# Fitting a helical minibinder to DGCR6

The site on the protostome protein DGCR6 mixes exposed hydrophobic side chains with acidic and basic ones across several helices. A binder has to cover the greasy surface without burying charges that lack partners.

The target sequence, possibly a single domain: MDHNHNSKEELQHRHYRFLSDLQNMSRELPGKFQQRLPYDLLSALANALLDGTAFEIVKGLEEVQHLEEKSLFTQRLKLLNDHKSQRHEMSKKHKELIMENQHKPHNLPLIEAQVERELETMERRLEEEMKRRDMKIILELDQKLMDQQSMLEKAGVPGFFVTNNRHDVRLQMYLLDFITRLATKERENRGLQ

The starting binder, 63 residues long: SALSRLEELIEEAEDSDSSAYLYNFAESIAKRAKKAEENGDDDSDEFERMLRFAIALMELMMQ

Backbone model:
């Protein structure tokens, strides 16, 4: 017990440092969010950060978020490239069709009307395909959010729980930013050897 | 600009009941784009594509 005295004092100083920093960062927020970050919540968060586990979890979640965002962007880009190829093939078809009929003045207006209708039909289909892909992406993003919230809640990080409420999510986003800024400051302090 | 358009959509979506992750994702992209603009370094095609990606999803969400 007595040989832990300096360790207990160091943890208390670390706790007060974290709490002071969290309170300062909280004052930067709009008033409606400041009201949702009372002393008791910030103190509980500062205490939860002491062993460093939450810093590692948030770092890992940030890395996963970047990979997931890139993956979703890549999915969309592949569809865009497929659509670009389809537009190219349609353009080639229409150029050939016009060339085959440029010396047949009775046919040319009919061919031009066909070209216009086919372009409109294709563009409508491509738009619907992209809309369906984007809706699927949005649903996947919502599931990833729930997974992140669940992991932080199970880890005991105060302020995190599964929710789809925008104001709750925005507050959690601010808390993640606070944790990340504290982690950066802690790494800089250790680098001052 | 794409950044200005995304910021406008984020503001319009503040009271919406639609996807909470998409809102958070758009805010993240906008924040990173502002940092890149301040550093004068990241006018890369990838950053512009990510902004356009976020805009497309936000516009769909706002329908």
């Amino acid at each position: 017990m007595d040989h832990n005295h300096n360790s207990k004092e160091e943890l208390q100083h670390r706790h007060y440092r974290f709490l002071s920093d969290l309170q300062n960062m909280s004052r930067e927020l709009p008033g409606k969010f400041q009201q949702r970050l009372p002393y008791d919540l910030l103190s509980a968060l500062a205490n939860a950060l002491l062993d460093g586990t939450a810093f590692e979890i948030v770092k890992g979640l940030e890395e996963v978020q970047h990979l997931e965002e890139k993956s979703l962007f890549t999915q969309r880009l592949k569809l865009l490239n497929d659509h670009k190829s389809q537009r190219h093939e349609m353009s080639k078809k229409h150029k050939e069709l016009i060339m085959e009929n440029q010396h047949k003045p009775h046919n040319l207006p009919l061919i031009e009307a066909q070209v216009e209708r086919e372009l409109e039909t294709m563009e409508r289909r491509l738009e619907e395909e992209m809309k369906r892909r984007d809706m699927k992406i949005i649903l996947e993003l919502d599931q990833k959010l729930m997974d992140q919230q669940s992991m932080l809640e199970k880890a005991g990080v105060p302020g995190f729980f599964v929710t789809n409420n925008r104001h709750d999510v925005r507050l959690q986003m601010y808390l993640l930013d606070f944790i990340t800024r504290l982690a950066t400051k802690e790494r800089e302090n250790r680098g001052l050897q | 600009s794409a950044l200005s358009r995304l910021e406008e959509l984020i503001e319009e979506a503040e009271d919406s009941d639609s996807s909470a992750y998409l809102y958070n994702f758009a805010e993240s992209i906008a924040k990173r784009a502002k940092k890149a603009e301040e550093n004068g370094d990241d006018d890369s095609d990838e950053f512009e594509r990510m902004l356009r990606f976020a805009i497309a999803l936000m516009e769909l969400m706002m329908q």

Binder helix 3 lay against target F73, I137 and I138, while helix 2 and the loop before it reached target D142, R166 and R170. All structures and binding outcomes here were computed, not measured. Each variant was made from the incumbent, the best design up to that point, and compared with it.

## 1. Position 49

Incorporating R to Q at position 49 was predicted to boost affinity. Both side chains packed against target F73 from helix 3, but glutamine did so without a charge, which may have suited a patch near target K70 and R76. Elsewhere, binder Y21 gained packing on target Q65, and binder N24 a hydrogen bond to target R170. This variant became the incumbent.

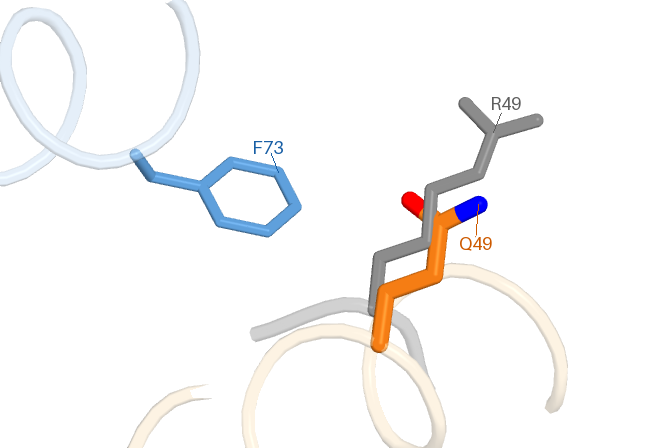
R to Q at position 49 beside target F73, with the old side chain gray, the new one orange and target residues blue. Throughout, dashed lines are the polar contacts of just the one model drawn; only those that persist from model to model count as bonds in the text.

## 2. Positions 23 and 46

Changing Y to L at position 23 and E to I at position 46 hurt predicted binding. Binder Y23 had packed on target R166 and hydrogen-bonded to R170; leucine, shorter and without a hydroxyl, only grazed R170. Binder N24 also lost its bond to that arginine, although binder E14 gained a salt bridge to it. Position 46 made no steady contact either way, but the pairing left the cause unresolved.

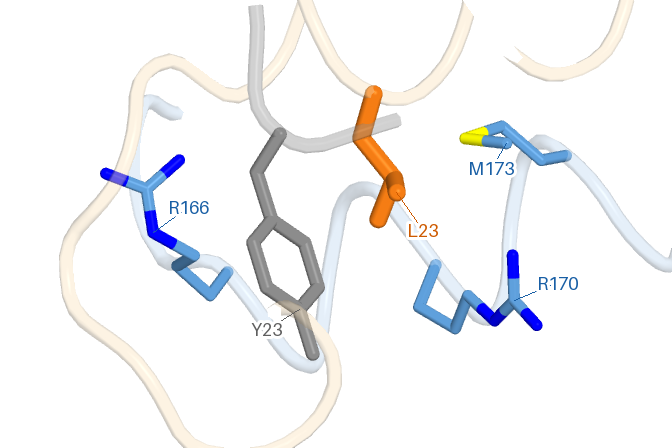
Y to L at position 23, with target R166, R170 and M173.

## 3. Positions 46 and 57

The binder carrying E to Q at position 46 and L to I at position 57 was predicted to underperform the incumbent by a wide margin. It could not be placed reliably on the target, so there were no new contacts to interpret. Binder L57 had rested on target D134, I137 and I138, whereas E46 had no steady partner. A β-branched isoleucine might have fitted this helical position poorly, though neither mutation was tested alone.

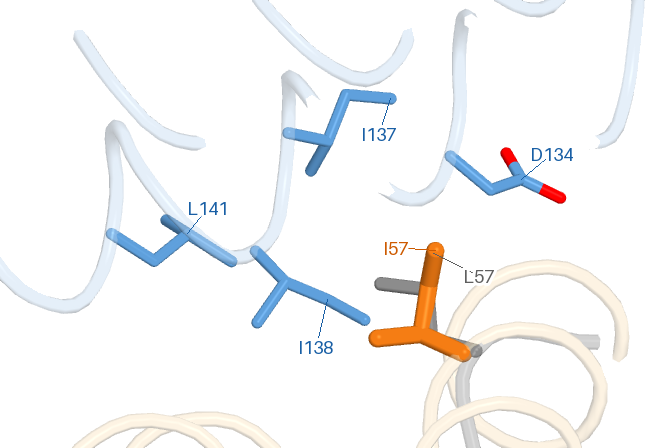
L to I at position 57, with target D134, I137, I138 and L141.

## 4. Position 21

With Y to L at position 21, predicted binding deteriorated. The tyrosine, early in helix 2, had hydrogen-bonded to target Q65 and E69 and packed on Q65, L141 and L145. Leucine kept the hydrophobic contacts and added target D142, but could make neither hydrogen bond, and other contacts shifted in both directions. It may have retained the cost of fitting a bulky group here without the polar compensation.

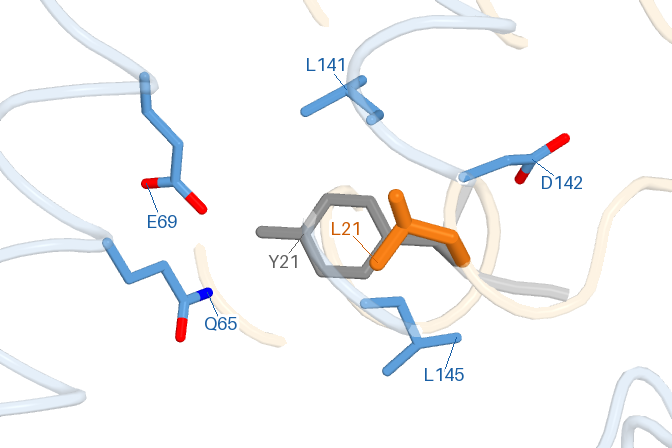
Y to L at position 21, with target Q65, E69, L141, D142 and L145.

## 5. Position 60

Incorporating L to F at position 60 was expected to raise affinity. Near the end of helix 3, both residues packed on target K131, D134, M135 and I138. The partners being the same, the broader ring probably covered their aliphatic surfaces more fully. The gain came despite binder Y21 losing its packing on target Q65 and binder L57 its packing on target I138. F60 joined Q49 in the incumbent.

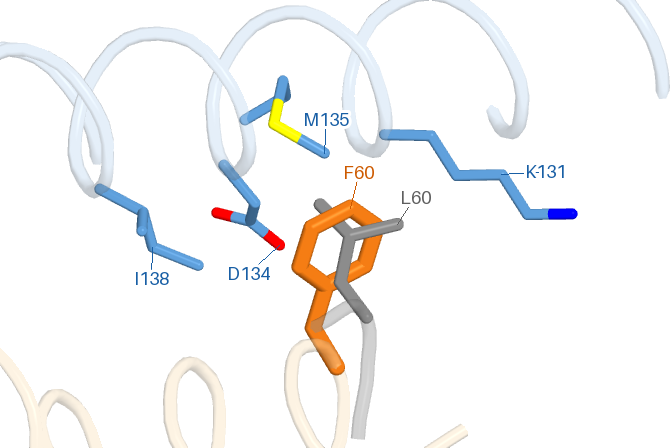
L to F at position 60, with target K131, D134, M135 and I138.

## 6. Position 31

The K to E change at position 31 was neutral for predicted binding. This helix 2 lysine had paired with target D177 in the starting model but had no steady partner in the incumbent. Glutamate only brushed target R170, apparently too loosely for the opposite charges to matter. K31 stayed.

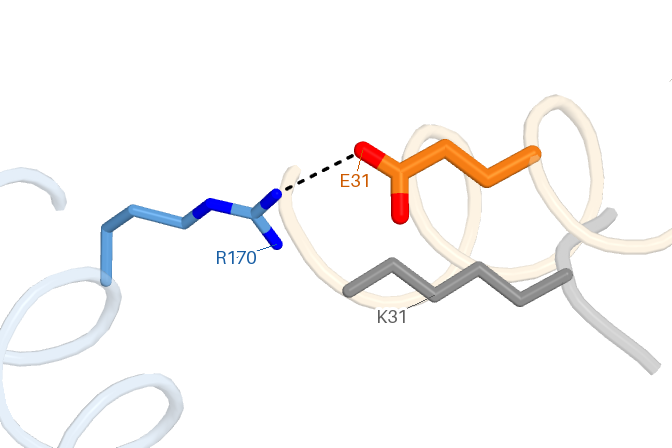
K to E at position 31, with target R170.

## 7. Positions 50 and 56

A variant carrying M to F at position 50 and A to L at position 56 fell behind the incumbent in predicted binding. Binder M50 had packed on target F73, but phenylalanine lay against H66, E69 and K70 instead. Position 56 hardly reached target R76 with either side chain. Trading a hydrophobic partner for polar ones was a plausible cost, although the leucine could also have contributed.

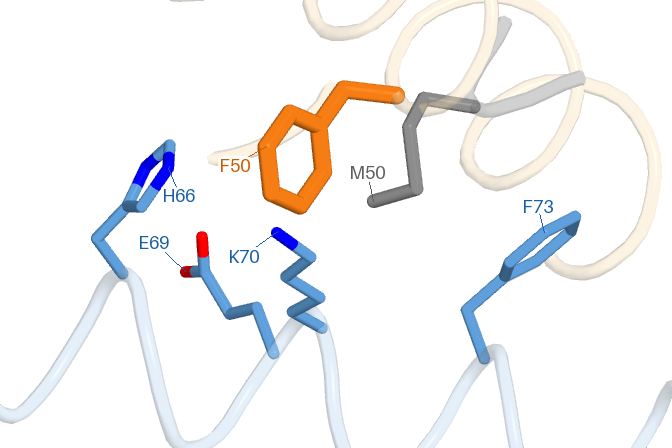
M to F at position 50, with target H66, E69, K70 and F73.

## 8. Positions 27 and 60

With E to R at position 27 and F to M at position 60, predicted binding deteriorated sharply. Binder E27 had lightly touched target R170, and arginine put a like charge beside it. Methionine at 60 kept target D134, M135 and I138 but no longer packed on K131. Repulsion and reduced coverage were both reasonable suspects, and this variant could not separate them.

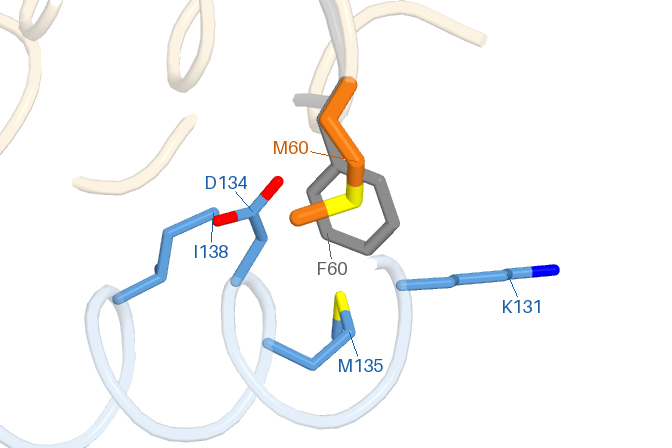
F to M at position 60, with target K131, D134, M135 and I138.

## 9. Position 42

Incorporating D to G at position 42 was not expected to alter affinity. The residue sat in the binder loop between helices 2 and 3, with no steady target contact before or after. Removing a charge and adding flexibility there seemed to matter little, and D42 was retained.

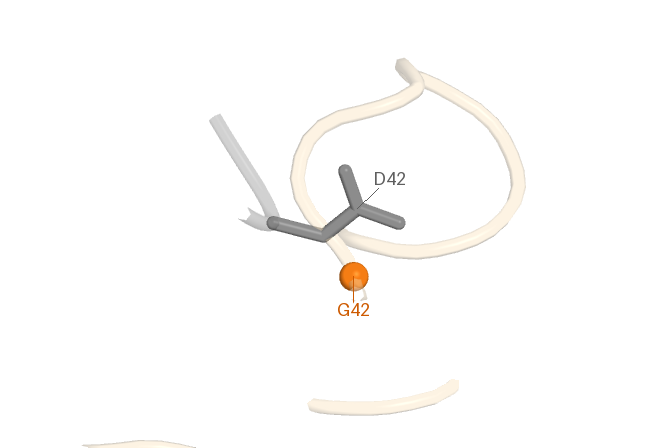
D to G at position 42, with no target residue close enough to be drawn.

## 10. Position 13

The A to S change at position 13 made no real difference to computed binding. This helix 1 residue hydrogen-bonded to target R166 through its backbone, which serine could do just as well. Binder Y21 picked up packing on target E69 without evident benefit, and the incumbent stood.

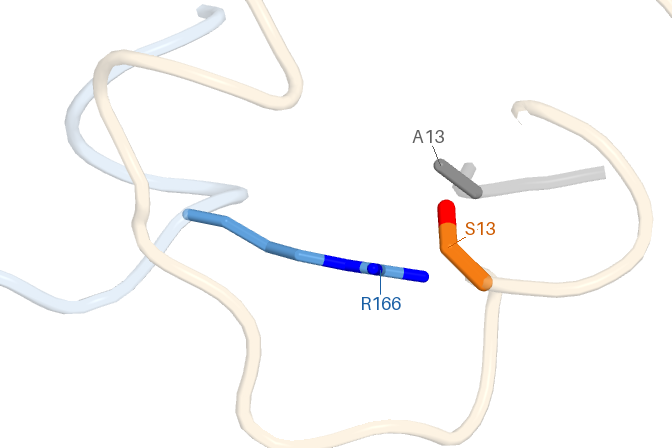
A to S at position 13, with target R166.

## 11. Position 22

The binder carrying L to I at position 22 underperformed the incumbent in predicted binding. Leucine had packed on target I138; isoleucine kept that contact and added L141, while binder Y21 regained target Q65. The contacts therefore did not explain the loss. One possibility was that branching next to the backbone suited helix 2 less well.

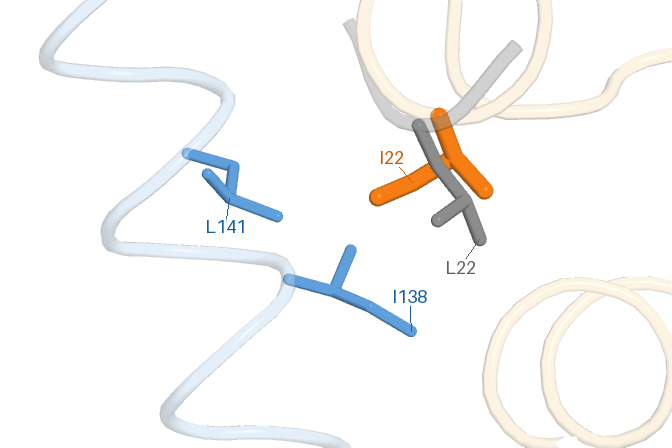
L to I at position 22, with target I138 and L141.

## 12. Positions 18 and 32

With S to E at position 18 and R to Y at position 32, modelled binding fell steeply. Binder S18, in the loop before helix 2, had hydrogen-bonded to target R166, and binder R32 had skimmed target H66 and E69. Neither replacement found a steady partner, even though glutamate might have paired with the arginine. Binder A13 also lost its bond to target R166, and binder Y21 its bond to target Q65. New contacts from binder E46 and M50 did not compensate. The loosened hold on R166 may have mattered, but neither mutation was isolated.

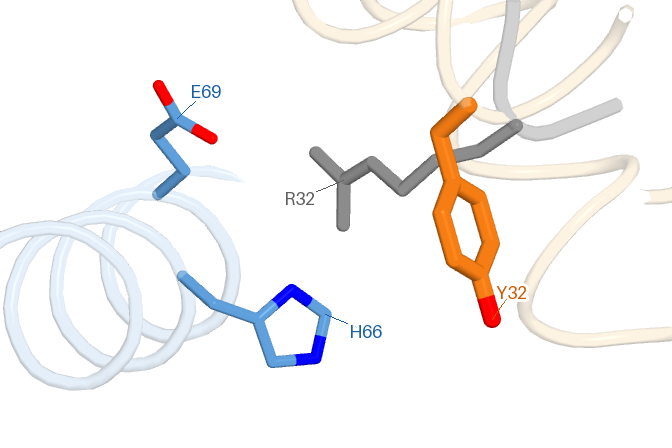
R to Y at position 32, with target H66 and E69.

## 13. Position 56

Incorporating A to K at position 56 was predicted to reduce affinity. Alanine had scarcely touched target R76, whereas lysine packed against it, bringing two positive groups together. A new salt bridge from binder E46 to target K70 did not offset the loss. Since the earlier variant containing L56 also fared worse, bulk may have counted as well as charge.

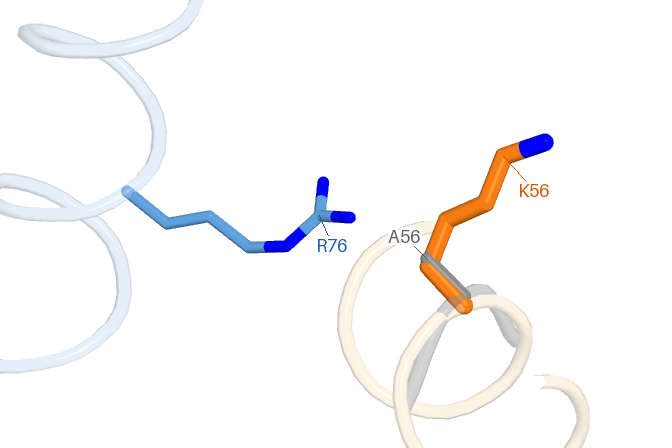
A to K at position 56, with target R76.

## 14. Positions 21 and 61

Changing Y to G at position 21 and M to R at position 61 greatly helped predicted binding. Glycine gave up the tyrosine's packing and its hydrogen bonds to target Q65 and E69, and made a backbone hydrogen bond to target D142. Binder N24 now packed on target L145, binder F25 packed on target L141, and binder S28 hydrogen-bonded to target Q65, although binder A20 left target V169. Arginine at 61 packed on target I138, as methionine had.

Removing the side chain may have let helix 2 settle so that its neighbours took over the tyrosine's partners, which a leucine could have obstructed. R61 might also have benefited from the nearby target acids, so the credit belonged to the pair. Both mutations were carried forward.

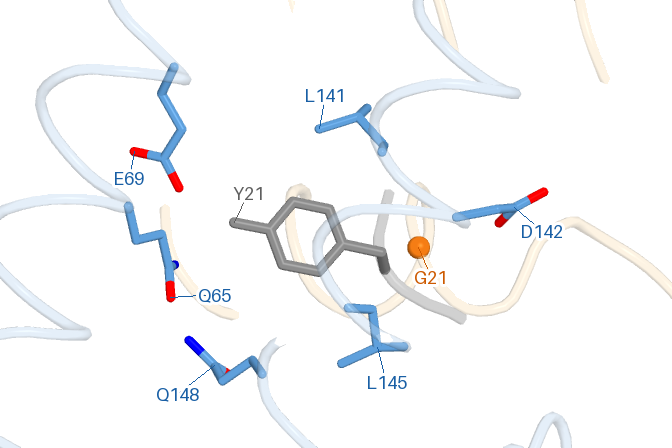
Y to G at position 21, with target Q65, E69, L141, D142, L145 and Q148.

## 15. Position 28

A variant carrying S to I at position 28 matched the incumbent in predicted binding. It exchanged the serine's hydrogen bond to target Q65 for glancing contacts with Q65, E69 and M173. That bond thus appeared dispensable, but isoleucine offered no advantage and S28 stayed.

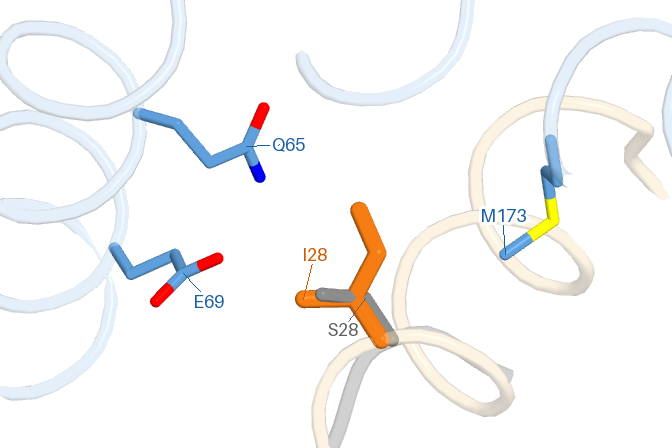
S to I at position 28, with target Q65, E69 and M173.

## 16. Position 23

With Y to R at position 23, predicted binding persisted essentially unchanged. Arginine lost the tyrosine's packing on target V169 and its hydrogen bond to R170, but still packed on R166 despite their like charges. A new salt bridge from binder D15 to target R166 may have compensated. Y23 was kept, though tyrosine was evidently not essential in this background.

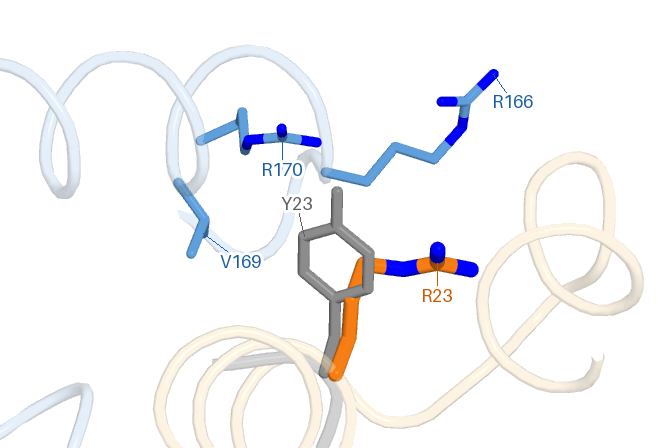
Y to R at position 23, with target R166, V169 and R170.

## 17. Position 27

Incorporating E to I at position 27 left expected affinity about the same. In this incumbent, binder E27 formed a salt bridge with target R170 and packed on M173; isoleucine packed on both. Hydrophobic contact seemed able to replace the ion pair, without the repulsion that arginine had risked. The mutation was not adopted.

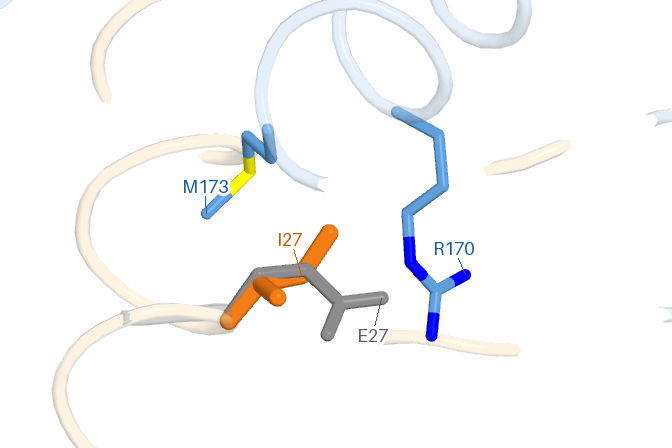
E to I at position 27, with target R170 and M173.

## The resulting design

The best design was variant 14, which carried G21, Q49, F60 and R61. Its interface was modelled with confidence, and it was predicted to bind far better than the starting binder.

Its sequence: SALSRLEELIEEAEDSDSSAGLYNFAESIAKRAKKAEENGDDDSDEFEQMLRFAIALMEFRMQ

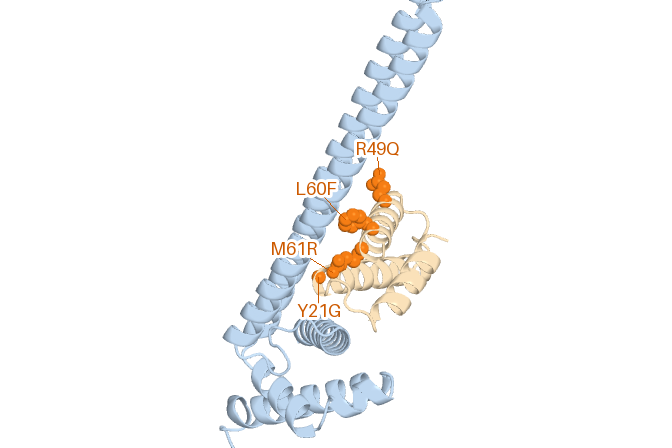
The final complex, with the target pale blue, the binder pale orange and the side chains that differ from the start as orange spheres.

## What the predictions favored for this target

Binder helix 3 supplied a largely hydrophobic face: M50 and F53 on target F73, L57 on target I137, and F60 and R61 on target I138. The predictions favored an aromatic ring over leucine at 60, neutral glutamine over arginine at 49, and a small residue at 56, opposite target R76.

On helix 2 they favored leucine at 22 and, in combination with R61, glycine at 21, where the backbone met target D142 while binder N24 and F25 covered target L145 and L141. Binder S18 and S19 supplied hydrogen bonds to target R166 and D142, and binder R32 and E46 paired with target E69 and K70. Positions 13, 23, 27, 28, 31 and 42 each tolerated a substitution.

The clearest mutations to avoid were leucine at 21, isoleucine at 22 and lysine at 56. Leucine at 23, arginine at 27, phenylalanine at 50, isoleucine at 57, methionine at 60 and the replacements at 18 and 32 were also suspect, but appeared only in double mutants.